User: How does this 83-residue minibinder sit on its target, a bacterial antibiotic biosynthesis monooxygenase?

Target: MVIQYVRYKIEKEDAEKFIAAHRKASEELDNSEVCLGHELTQCEEDPERFILRIEWSSVEDHMNGFRKSVQFRKVFEQIGFFLDAVEEMNHYHLTDIASRRAKGNDIPLSGV

Starting binder: MNLDVELLSKKVIHFIEFKPIDSYKIKIYSEDTGKTYIAKLYRQNDGGEQFFYILVEGSNQKAFSDEEFEVIKKKVLELDKKQ

Reply: All structures and binding effects here come from prediction, not laboratory measurement. The binder lays its sheet across the target's stretch from F76 to M89. Binder K11, I13, S23, K40 and Y42 gather around target D84, while Y53 and L55 meet target F76. Binder loop residues F15, F18 and E57 reach the edges of the site. Each round mutates the best design so far, called the parent.

User: The first round is E57D. This loop glutamate forms a salt bridge with target K17, rests against F81 and lies near the like-charged D14. Is affinity likely to rise or fall?

Reply: Probably neither, so the parent stays. Aspartate keeps the salt bridge and the F81 contact, which suggests the shorter acid can do the same job.

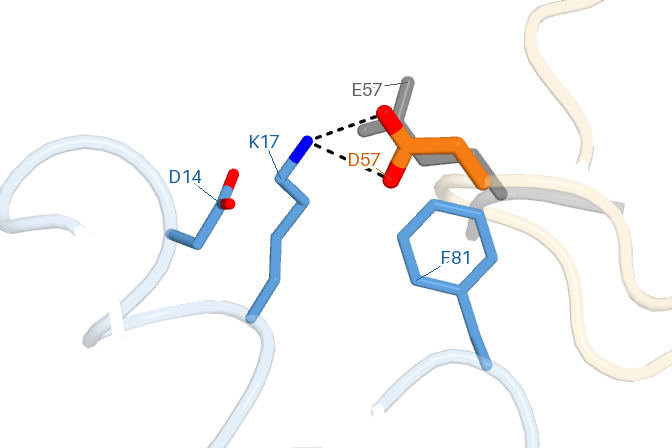
E57D near target D14, K17 and F81, with the old side chain gray, the new one orange and target residues blue. Here and below, any dashes link polar atoms that lie close in one sampled model; some don't hold up in repeat predictions, and the text doesn't count them.

User: Next come K11S, I13V and K40I, all in strands. Each original residue touches target D84. K11 also hydrogen-bonds to its backbone, I13 meets L83, and K40 salt-bridges D84 and bonds to the F81 backbone. How would this fare?

Reply: Likely far worse than the parent. The variant has no reliable predicted placement. Removing both lysines beside an acidic residue is a plausible cause, but the mutations cannot be separated.

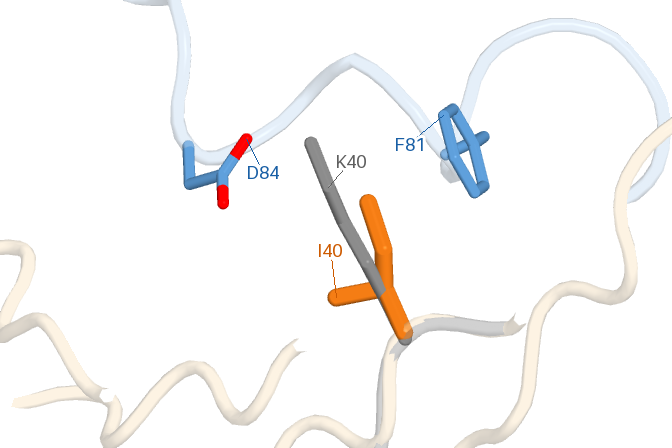
K40I laid onto the earlier design's pose, with target F81 and D84.

User: Is F15L with F18G and A39T predicted to be the better binder? F15 lies against target L83, V86 and M89, F18 against M63 and R67, and A39 just brushes F81.

Reply: No, it is predicted to be worse. L15 only grazes V86 and M89, G18 has no lasting contact, and T39 remains marginal. Losing both rings may leave this loop too little nonpolar surface, though neither is tested alone.

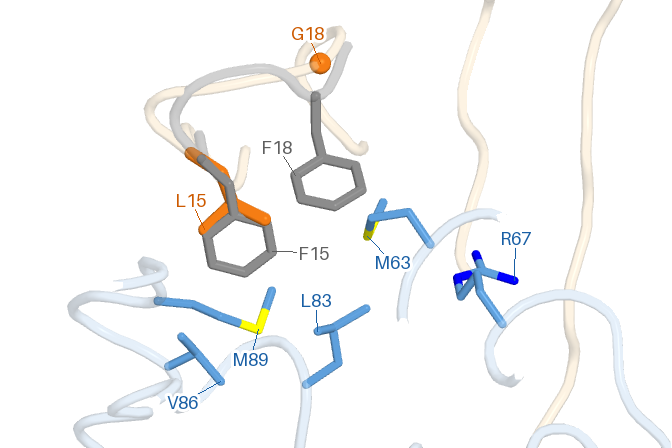
F15L and F18G with target M63, R67, L83, V86 and M89.

User: Do Y42I, E57D and N60Y improve the fit? Y42, in the third strand, hydrogen-bonds to the backbone of target G80, F81 and L83. E57 pairs with K17, and N60 skims K24, E77 and Q78.

Reply: No, predicted binding worsens greatly. I42 loses steady contact and D57 hardly reaches K17, although Y60 gains a backbone hydrogen bond with target E77. E57D alone is neutral, so suspicion falls on Y42I, whose side chain cannot form hydrogen bonds.

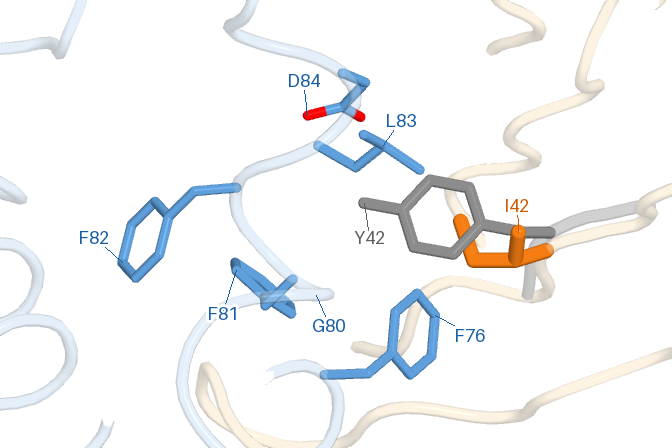
Y42I with target F76 and G80 through D84.

User: S59G changes a loop serine that only brushes target E77. Is affinity likely to be gained or lost?

Reply: Likely gained, and this becomes the parent. Glycine makes no steady contact itself, but binder Q61 now touches target E77 and bonds to its backbone, while binder I38 meets F81. Glycine's flexibility may let the loop settle closer.

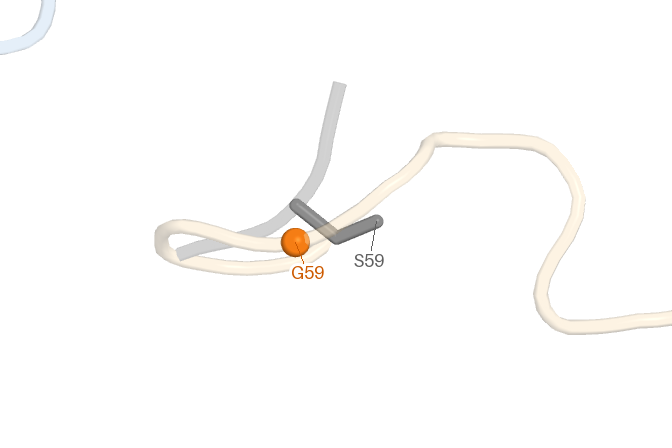
S59G, with no target residue near enough to draw.

User: How would I13M, Y42E and E57V fare together? I13 touches target L83 and D84, Y42 bonds to the backbone there and at G80 and F81, and E57 pairs with K17.

Reply: Likely far worse than the parent, with no dependable pose. The set removes the tyrosine and a salt bridge, and may put an acid beside target D84. Any of these could contribute.

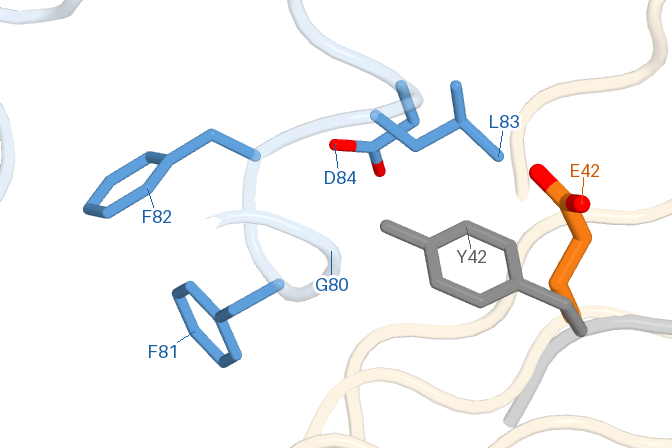
Y42E laid onto the earlier design's pose, with target G80 through D84.

User: Is F15L with L55A and K62R predicted to bind better? F15 covers target L83, V86 and M89. L55, in the fourth strand, meets F76, G80 and F81, while K62 has no regular partner.

Reply: Yes, it is predicted to be better, and all three carry forward. L15 sits against target V86 and E87, A55 keeps G80 and F81, and R62 stays free. Binder I16 gains a backbone hydrogen bond to target N90, and Y42 now touches F76 and G80, though Q61 loses its bond to E77.

Alanine may make room for the tyrosine, but no mutation can take sole credit. F15L also appears in the earlier, poorer set with F18G, so its company seems to matter.

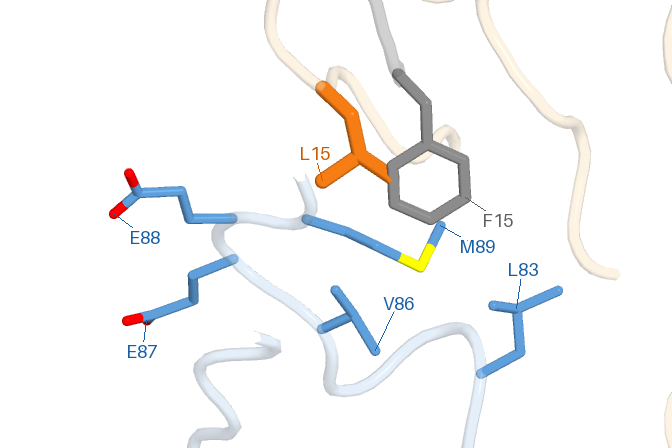
F15L with target L83 and V86 through M89.

User: Does T33V improve complementarity? This loop threonine has no consistent contact with the target.

Reply: No, predicted binding is about unchanged and the parent stays. Valine is just as detached, so replacing the hydroxyl with a methyl probably goes unnoticed at the interface.

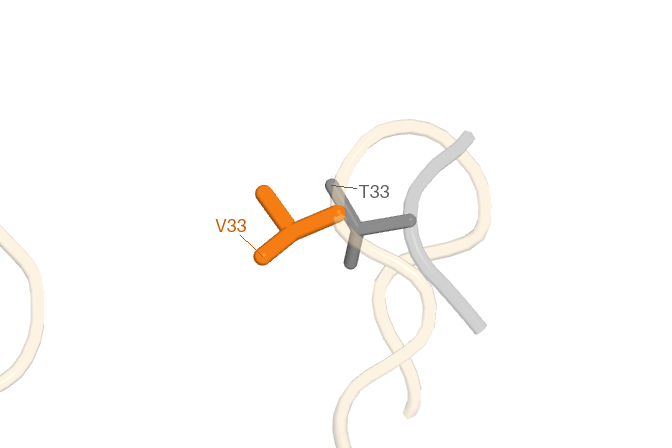
T33V, with no target residue close enough to show.

User: Are I13L, L15R and I54T likely to gain or lose affinity? I13 touches target D84, L15 meets V86 and E87, and I54 grazes F76.

Reply: Likely to lose a great deal. L13 touches L83 and D84, T54 remains peripheral, and R15 moves to E88 and forms a backbone bond with M89. Binder S23 loses its hydrogen bond to D84, and F18 leaves M89. A charged arginine may suit the nonpolar patch at target V86 poorly, though it is not tested alone.

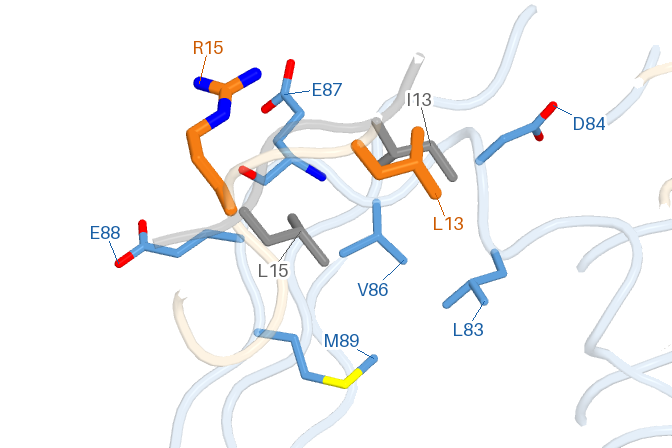
L15R and I13L with target L83, D84 and V86 through M89.

User: How would A39D, Y42K and E57D compare with the parent? A39 skims target F81, Y42 holds the backbone of G80, F81 and L83, and E57 pairs with K17.

Reply: Likely far worse. D39 remains marginal and D57 keeps its salt bridge. K42 touches target F76 and L83 and gains a salt bridge to D84, but the tyrosine's backbone bonds vanish. The new charge pair apparently cannot replace them, although A39D may also cost something.

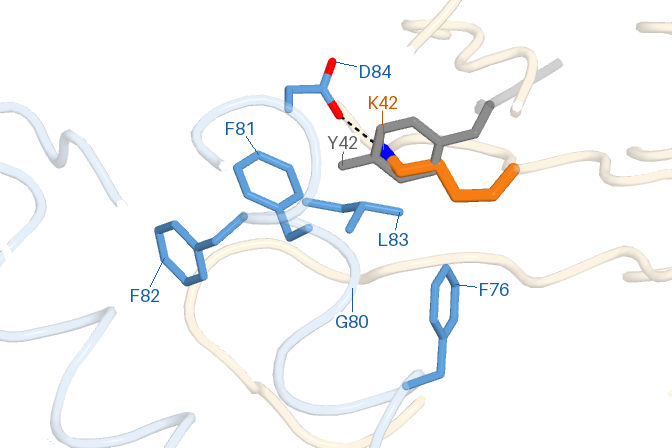
Y42K with target F76 and G80 through D84.

User: Is K11A with I16L and K40E predicted to be better? Both lysines engage target D84, and I16 bonds through its backbone to N90.

Reply: No, it is predicted to be much worse, and the binder shifts position. A11 and E40 lose steady contact, while L16 lies along target V86 through M89. Glutamate at 40 could be repelled by D84. As in the earlier set lacking both lysines, their individual shares are unknown.

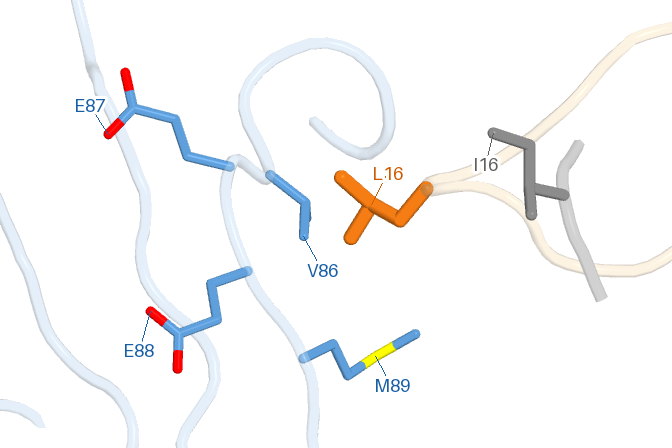
I16L with target V86 through M89, the old binder laid onto the new pose.

User: Do E17N, I38L and I54L improve the fit? Binder E17 brushes target N90, I38 in the third strand rests on F81, and I54 grazes F76.

Reply: No, predicted binding is essentially unchanged, so none is kept. Each replacement keeps the same contact, and binder E57 adds some packing against target K17. These look like mild changes at the rim of the site.

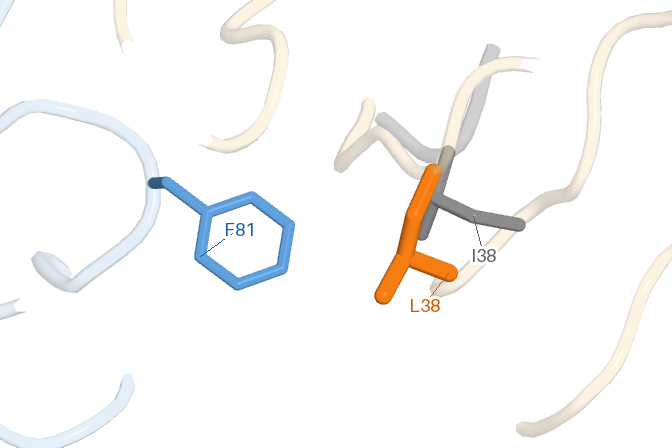
I38L beside target F81.

User: What is likely to happen to affinity with I13K, Y42M and I54F? I13 touches target D84, Y42 sits among F76, G80, L83 and D84, and I54 skims F76.

Reply: It is likely to fall sharply. K13 keeps D84 and bonds to the V86 backbone, and F54 stays peripheral. M42 retains only L83. Methionine is nonpolar but lacks the tyrosine's ring and hydroxyl, which may explain much of the drop.

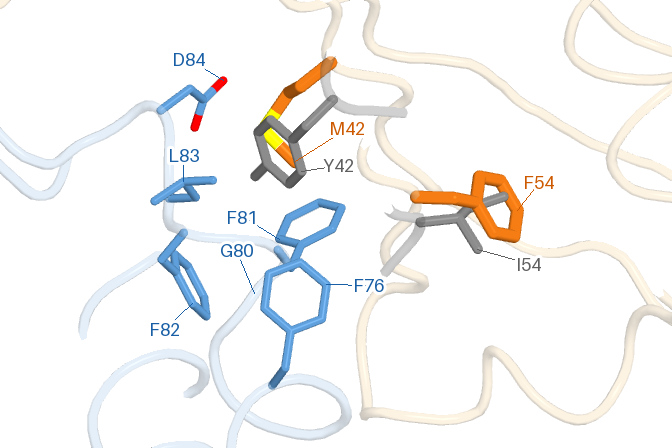
Y42M and I54F with target F76 and G80 through D84.

User: How would H14D, E17N and I38L fare? Binder H14 has no steady partner, E17 brushes target N90, and I38 meets F81.

Reply: Likely on par with the parent, which stays. Binder D14 is also free, and the other two keep their contacts. Binder I16 loses its bond to target N90, suggesting that this bond is dispensable.

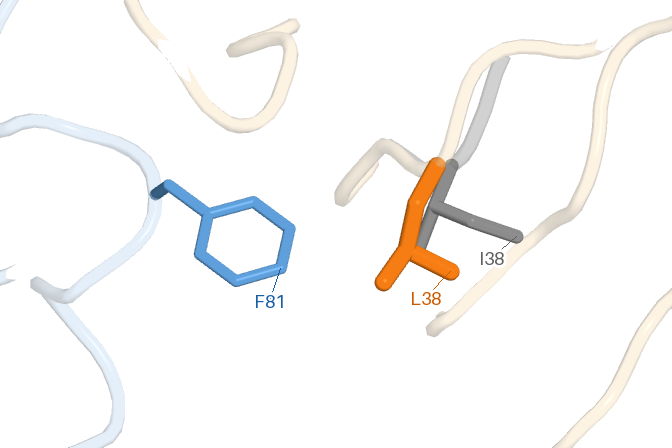
I38L next to target F81.

User: Is Y42W alone predicted to make a better binder? The tyrosine touches target F76 and bonds to the backbone of G80, F81 and L83.

Reply: No, it is predicted to be far worse. Tryptophan touches F76 and L83 and hydrogen-bonds to D84, but the tyrosine's backbone bonds disappear and the pose shifts. This isolates position 42, where an aromatic ring is apparently not enough. Tyrosine's size and hydroxyl would explain why every set replacing it does badly.

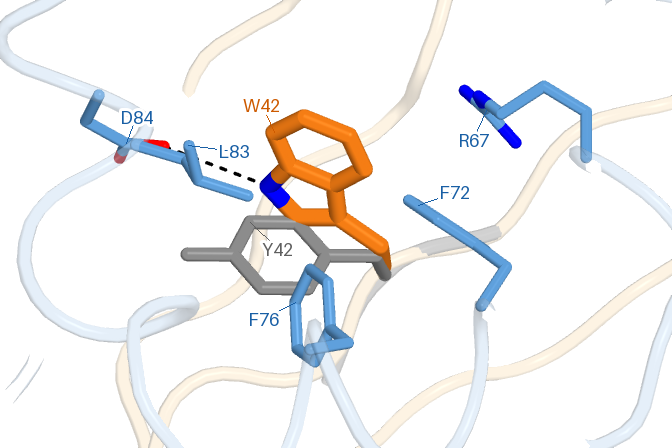
Y42W with target R67, F72, F76, L83 and D84, the old binder laid onto the new pose.

User: Does I38L by itself improve complementarity? The isoleucine rests against target F81.

Reply: No, predicted binding holds about level, and the parent stays. Leucine keeps that contact, and binder E57 again packs against target K17. Either branched, nonpolar side chain seems to suit the edge of F81.

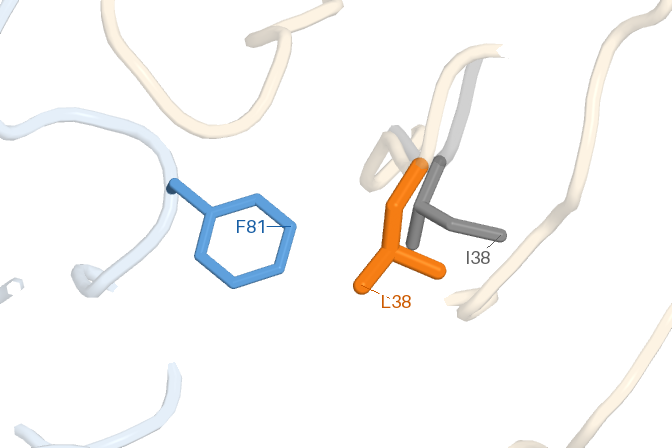
I38L with target F81.

User: Which design is best overall?

Reply: The one carrying F15L, L55A, S59G and K62R. It is predicted to bind better than the start, with a confidently modelled interface.

Final binder: MNLDVELLSKKVIHLIEFKPIDSYKIKIYSEDTGKTYIAKLYRQNDGGEQFFYIAVEGGNQRAFSDEEFEVIKKKVLELDKKQ

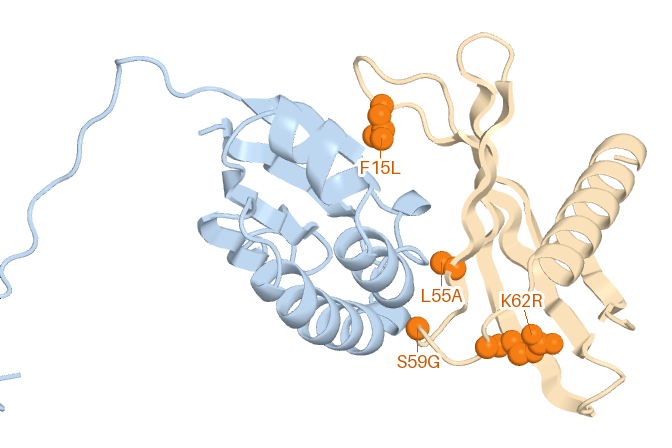
The final complex, with the target pale blue, the binder pale orange and side chains that differ from the start as orange spheres.

User: What does this target want from a binder?

Reply: The predictions favor, above all, tyrosine at binder position 42, lying against target F76 and bonding to the backbone of G80, F81 and L83. Around target D84 they favor keeping binder K11 and K40, with S23 as a hydrogen-bond partner and I13 alongside, although that evidence comes from combined mutations and modelled contacts.

Nonpolar side chains suit the flanks, with binder L15 at target V86, F18 at M89, Y53 at F76, and isoleucine or leucine at 38 against F81. An acid at 57 pairs with target K17. Glycine is favored at 59, and alanine at 55 belongs to an improved combination.

The predictions argue against replacing Y42, even with tryptophan, and against removing both lysines. Arginine at 15 and glycine at 18 also warrant caution, since each appears only in a set predicted to bind worse.